Researcher: The target is a CoA-binding protein from a Gammaproteobacteria bacterium.

Target sequence: MVVSITEGEIRNIFNNVKRVAVVGLSDKPWMPSVSISWYFDEIYDVVPVNPKHVELMDRPCYPSLADVPGQVDMAVIFQRSEEVPRHVDAAIAKGVRYFWMQSGIRNRAARDRLEAAGLFVVEDRCSKVDHMMLSR

Starting minibinder: MPYYLTRREIRRAIAALASMPPEKFEERLAEMLEYFRSGGYDSEFLAEILAEAFEAYLRRRNQ

A model of the two together, with the target as the first chain:
């Protein structure tokens, strides 16, 4: 179902999240993935996911969503659109509820697989901007 | 809205760079300044960031 996400749906996501995995978090502190992670770290439990690093944000960085200990409510994706499908199986196996592709990132095949598995998918939106505008 | 850093986030990024070894600090600072330049920040702003970054770097080495 290709329908524009509503403000109510976005608010519902943010009200039901405790732990956020940031997939593709950069070690370059000026990059958007870092800015967004710093923002969410004041609100949620933020877990870095990136196979290139063992530590980011002074905490363990895990090679995949499947490797994160405990529950992950939302996965925020900073991967090029063609790389997104690599994370689908791990997100499903982990029981991720919300799969959020950041600005400029979208993948129809990944979305279809995730939605078929019951995950709620957001494409091509900045989660930090939406949170600032739609949450208190 | 674009992914612009707040002043607080810029200071936080500078602090992270300032804690790096000398060779890494210079490399990362150059990358950061180029990122800001390509994002439309003017040369006066870039000069301020450069000066602030080196000041922070030198301060850490003098503690």
């Amino acid at each position: 179902m290709v329908v524009s996400i509503t403000e109510g749906e976005i608010r519902n996501i943010f009200n039901n999240v405790k732990r956020v995995a940031v997939v593709g978090l950069s070690d370059k502190p000026w990059m958007p993935s870092v800015s967004i992670s710093w923002y969410f770290d004041e609100i949620y439990d933020v877990v870095p996911v990136n196979p290139k690093h063992v530590e980011l944000m002074d905490r363990p960085c895990y090679p995949s969503l499947a490797d994160v200990p405990g529950q992950v409510d939302m996965a925020v994706i900073f991967q090029r659109s063609e790389e997104v499908p690599r994370h689908v199986d791990a997100a499903i196996a982990k029981g991720v509820r919300y799969f959020w592709m950041q600005s400029g990132i979208r993948n129809r095949a990944a979305r279809d697989r995730l939605e078929a598995a019951g995950l709620f998918v957001v494409e091509d939106r900045c989660s930090k901007v939406d949170h600032m505008m739609l949450s208190r | 809205m674009p992914y612009y850093l707040t002043r607080r986030e810029i200071r936080r990024a500078i602090a992270a760079l300032a804690s790096m070894p000398p060779e890494k600090f210079e490399e990362r600072l150059a990358e950061m300044l180029e990122y800001f330049r390509s994002g439309g920040y003017d040369s006066e702003f870039l000069a301020e960031i450069l000066a602030e970054a080196f000041e922070a770097y030198l301060r850490r080495r003098n503690q």

Modeller: All structures and binding outcomes here are computed predictions, not measurements.

Researcher: The first round is E31K/F36L, in binder helix 2. E31 rests against target W30, which F36 only grazes. Does the variant retain, exceed or fall short of the starting design's binding?

Modeller: It is predicted to fall far short, so the start remains the incumbent. No reliable pose emerges. The new lysine may repel target K28, but neither mutation is tested alone.

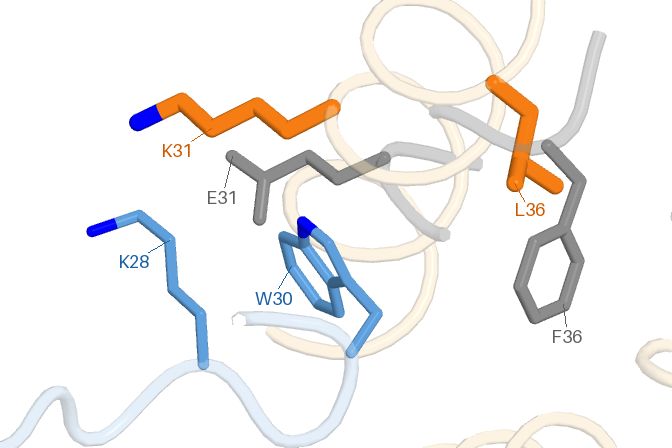
E31K/F36L near target K28 and W30, with old side chains gray, new ones orange and target residues blue. Throughout, dashed lines are the polar contacts of just the one model drawn; the discussion ignores those that don't recur across predictions.

Researcher: Next is M1L/R12M. Binder M1, in a loop, has no steady target contact, while R12 in helix 1 lies against target W38. Is binding tighter or looser?

Modeller: Much looser in the prediction, with no dependable pose. Losing arginine's contact with the tryptophan ring may matter, though M1L could contribute.

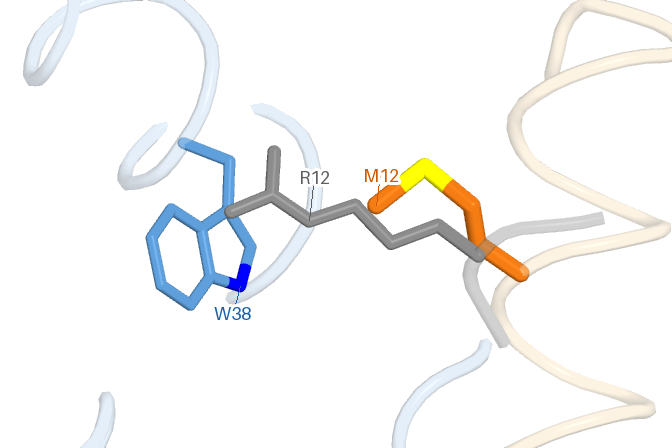
R12M beside target W38.

Researcher: Binder Y3, a loop residue, touches target P32. Does Y3K improve binding?

Modeller: No, predicted binding is worse, and the binder's placement becomes uncertain. A flexible, charged lysine is probably a poor substitute for a ring against proline.

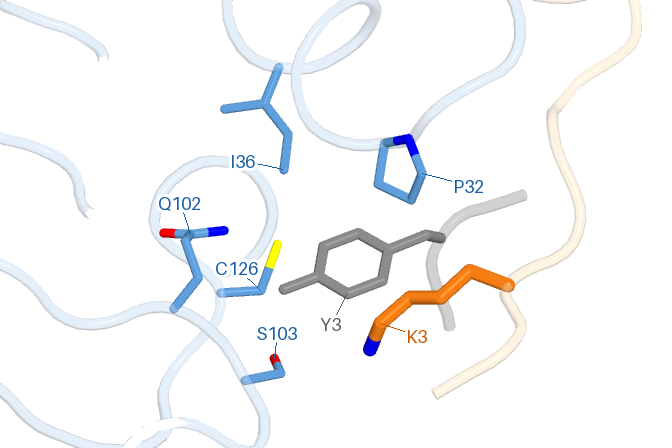
Y3K with target P32, I36, Q102, S103 and C126.

Researcher: M32W replaces a helix 2 methionine that meets target W30. Does it match, beat or trail the incumbent?

Modeller: Its predicted binding trails far behind, without a convincing pose. The bulky, rigid indole may not fit where methionine can bend around the target's tryptophan.

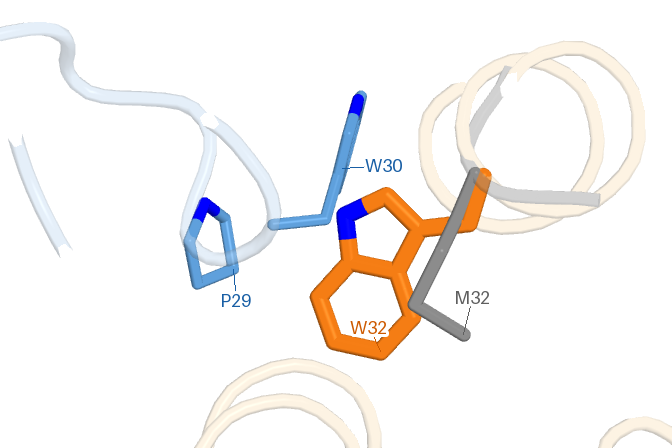
M32W laid onto the earlier design's pose, with target P29 and W30.

Researcher: E9M/R12M changes helix 1. Binder E9 hydrogen-bonds to target S35 and forms a salt bridge with target K128, while R12 contacts target W38. Tighter or looser?

Modeller: Neither: predicted affinity is about level, and the incumbent stays. The pose differs, however, with M9 against target P32 and S103, and M12 against target P32 and I36. New hydrophobic contacts may offset the lost polar ones, so this does not show that the original pose can spare either residue.

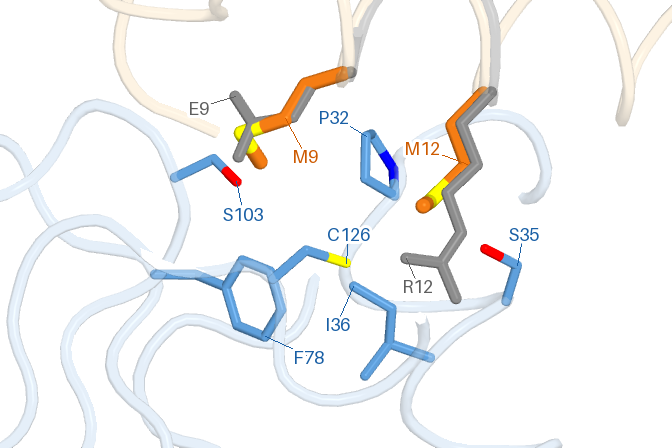
E9M/R12M, with the old binder laid onto the new pose near target P32, S35, I36 and S103.

Researcher: R8 in binder helix 1 forms a salt bridge with target E42. Does R8E help?

Modeller: No, it weakens predicted binding. E8 has no lasting target contact, probably because the charge reversal turns attraction into repulsion.

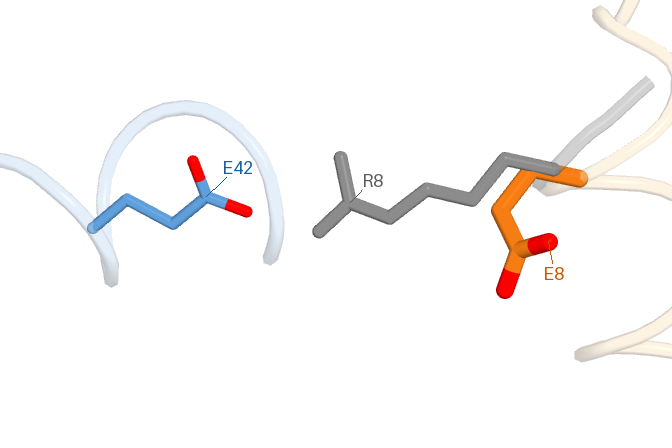
R8E and target E42.

Researcher: Y3F alters the binder tyrosine lying on target P32. Does it retain, exceed or fall short of the incumbent's binding?

Modeller: It exceeds it in the prediction and becomes the incumbent. F3 keeps target P32 and also reaches S35 and I36. Dropping the hydroxyl may let the ring settle further into this partly nonpolar patch, which also fits lysine's poor result.

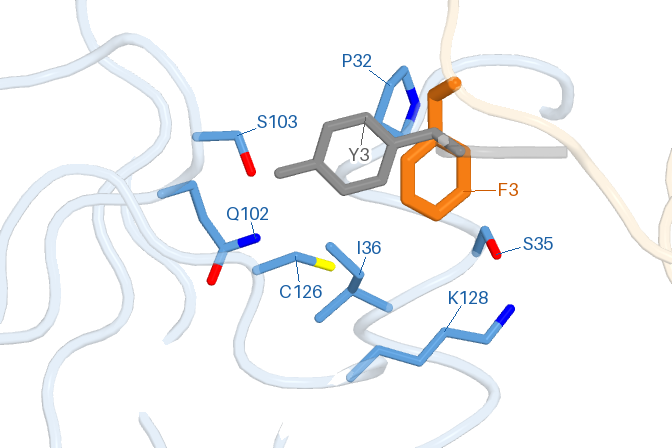
Y3F among target residues including P32, S35 and I36.

Researcher: Now R28S, in helix 2. Binder R28 forms a salt bridge with target D27 and touches target W30 and the like-charged K28. Tighter or looser?

Modeller: Neither, by prediction, so it is not kept. S28 still touches target W30, while binder E31 gains a salt bridge with target K28 and binder F36 settles against W30. Those gains, with less repulsion, may balance the lost bridge.

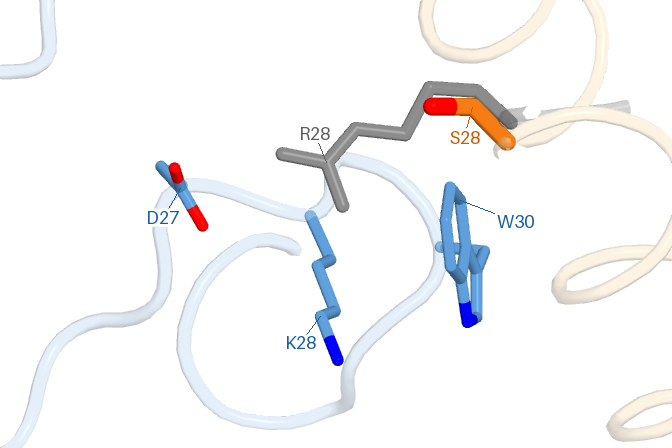
R28S with target D27, K28 and W30.

Researcher: A16 in binder helix 1 sits against target P29. Does A16I improve binding?

Modeller: Yes, predicted binding improves, and A16I joins Y3F in the incumbent. Isoleucine keeps target P29 and extends to W38, plausibly filling hydrophobic space that alanine leaves empty.

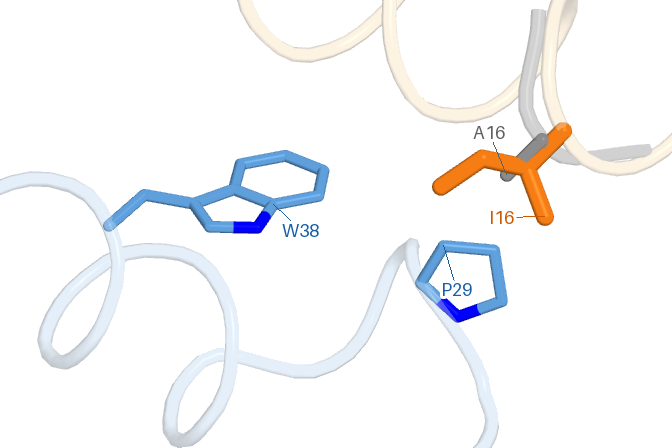
A16I beside target P29 and W38.

Researcher: Consider E9D/R12L. Binder E9 bonds with target S35 and K128, and both E9 and R12 now lean on target W38. Does the variant match, beat or trail the incumbent?

Modeller: It trails badly in predicted binding, with no trustworthy pose. Aspartate may be too short for glutamate's partners, and leucine lacks arginine's reach and charge. Their effects cannot be separated.

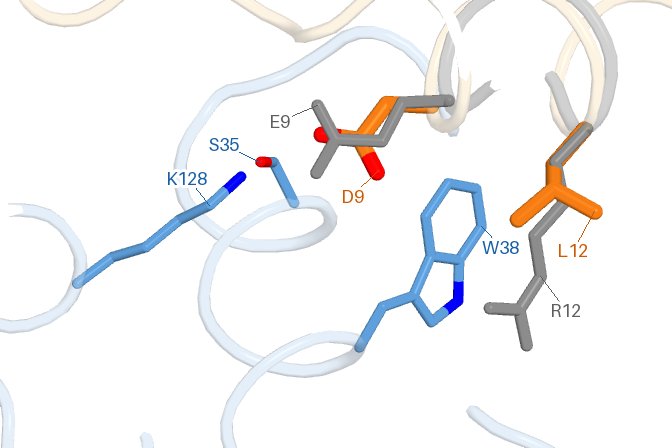
E9D/R12L laid onto the earlier design's pose, with target S35, W38 and K128.

Researcher: R28E reverses the charge of the binder arginine that pairs with target D27, sits near K28 and touches W30. Tighter or looser?

Modeller: Neither: computed affinity is similar, so arginine stays. Binder E28 and E31 both form salt bridges with target K28, while binder K24 comes close to that same positive charge. With opposite charges adjacent on the target, the mutation seems to trade one partner for another.

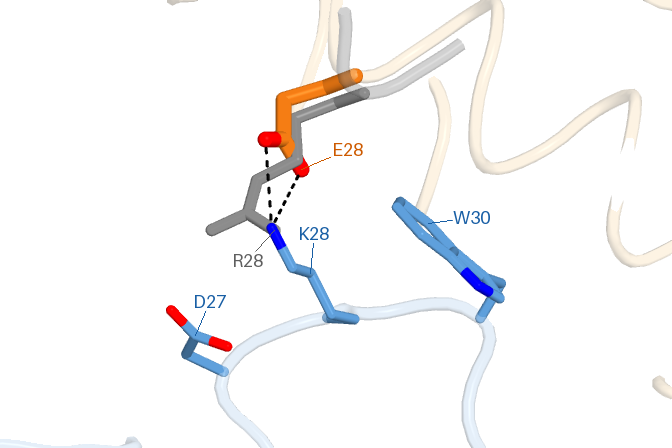
R28E with target D27, K28 and W30.

Researcher: A13 in binder helix 1 contacts target P29. Does A13V improve binding?

Modeller: No, it is predicted to be roughly neutral and is not kept. Valine touches target P29, W30 and W38, but binder L17 loses P29 and W30. One residue's gain apparently comes at its neighbour's expense.

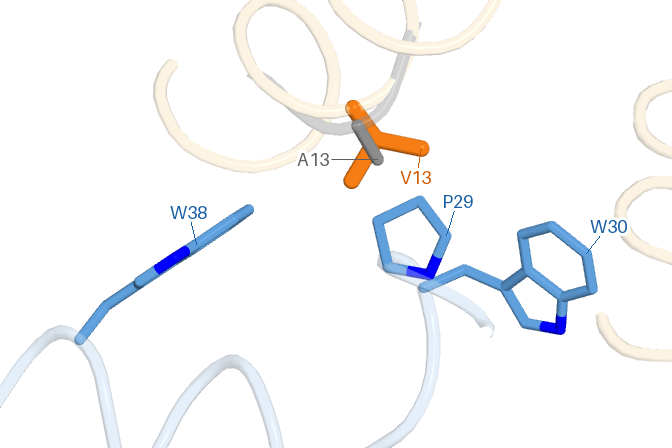
A13V with target P29, W30 and W38.

Researcher: E31R/M32F replaces two helix 2 residues resting on target W30. Is binding retained, exceeded or reduced?

Modeller: Greatly reduced in the prediction, and no clear pose emerges. Both a positive charge at binder position 31 and a ring at 32 echo earlier losses, so either or both could be responsible.

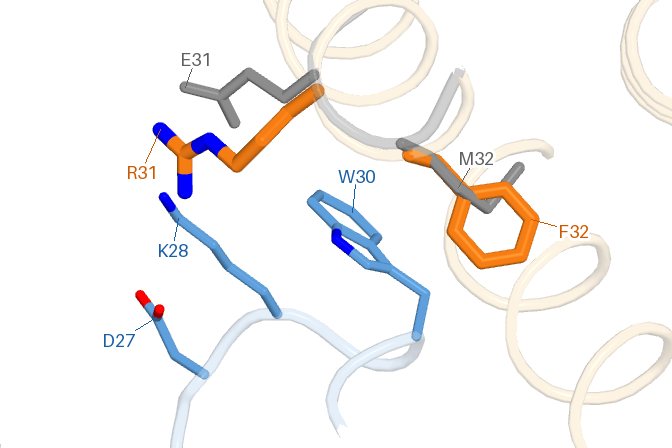
E31R/M32F laid onto the earlier design's pose, with target D27, K28 and W30.

Researcher: M1S/L58R changes the binder's first residue and one in helix 3, neither in steady contact with the target. Tighter or looser?

Modeller: Tighter, as modelled, and both mutations enter the incumbent. Neither new residue makes a steady target contact, so the contacts do not explain the gain, and neither mutation can take sole credit.

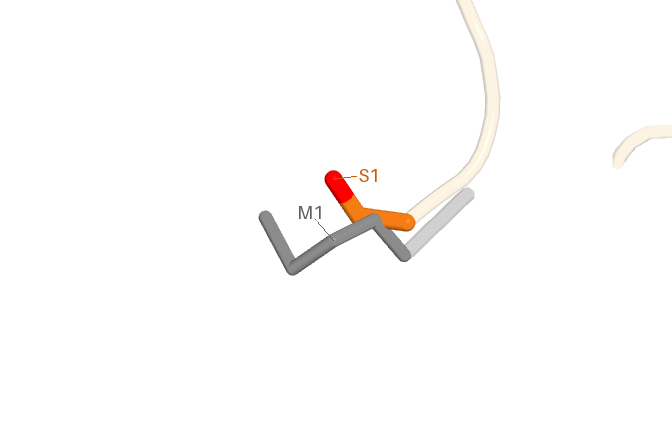
M1S, with no target residue near enough to draw.

Researcher: Y35 in binder helix 2 lies against target W30 and M31. Does Y35I improve binding?

Modeller: No, predicted binding is far worse, with no reliable placement. The shorter, branched isoleucine probably cannot cover both residues as the broad ring does.

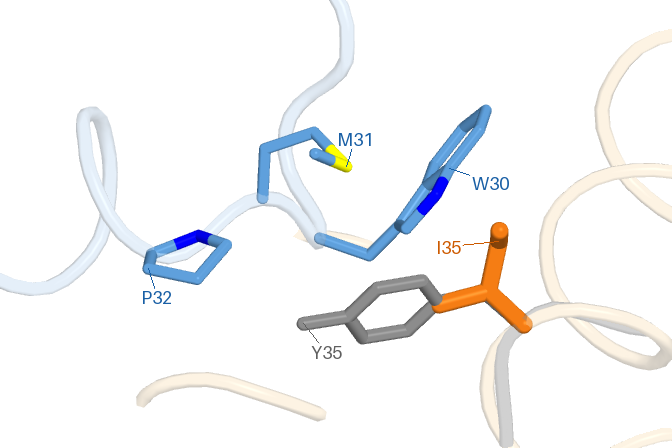
Y35I laid onto the earlier design's pose, with target W30, M31 and P32.

Researcher: R11E/A13V is in helix 1, where R11 has no steady target partner and A13 touches target P29. Does it retain, exceed or fall short of the incumbent's binding?

Modeller: It is predicted to fall far short. E11 finds no steady partner, and V13 touches target P29 and W30. Binder L17 loses both of those, and binder E9 loses target W38. Since A13V alone is about neutral on an earlier incumbent, suspicion falls on R11E or the combination, perhaps through altered charge along the helix.

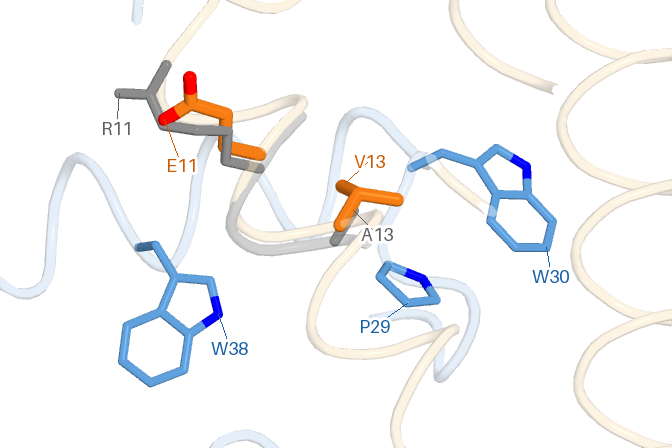
R11E/A13V with target P29, W30 and W38.

Researcher: Which design is best overall?

Modeller: The one carrying M1S/Y3F/A16I/L58R. It is predicted to bind far better than the start, with a confidently modelled interface.

Final sequence: SPFYLTRREIRRAIAILASMPPEKFEERLAEMLEYFRSGGYDSEFLAEILAEAFEAYRRRRNQ

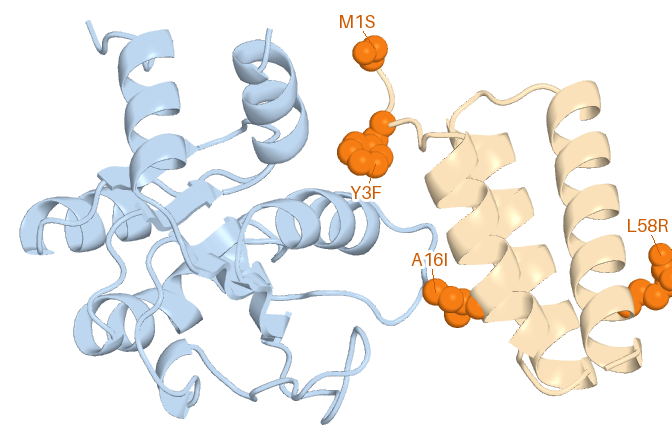
The whole final complex, with the target pale blue, the binder pale orange and side chains that differ from the start as orange spheres.

Researcher: What does this target want from a binder?

Modeller: The predictions favor nonpolar coverage of the target's P29, W30 and M31 loop and its helical P32, I36 and W38. On the binder, that means phenylalanine at 3 and isoleucine at 16, the two mutations that help on their own. Binder L5, L17, E31, a flexible M32 and an aromatic Y35 surround target W30, and a small A13 appears to leave room for L17.

They also favor keeping the charged partners: binder R8 with target E42, binder E9 with target S35 and K128, and binder R12 on target W38, although positions 9 and 12 are only changed in paired mutations. Binder position 28 tolerates arginine, serine or glutamate, and S1 and R58 are favored as a pair for unclear reasons.

On the binder, the predictions argue against lysine at 3, glutamate at 8, tryptophan at 32 and isoleucine at 35. A positive charge at 31 and glutamate at 11 are also suspect, but on paired evidence only.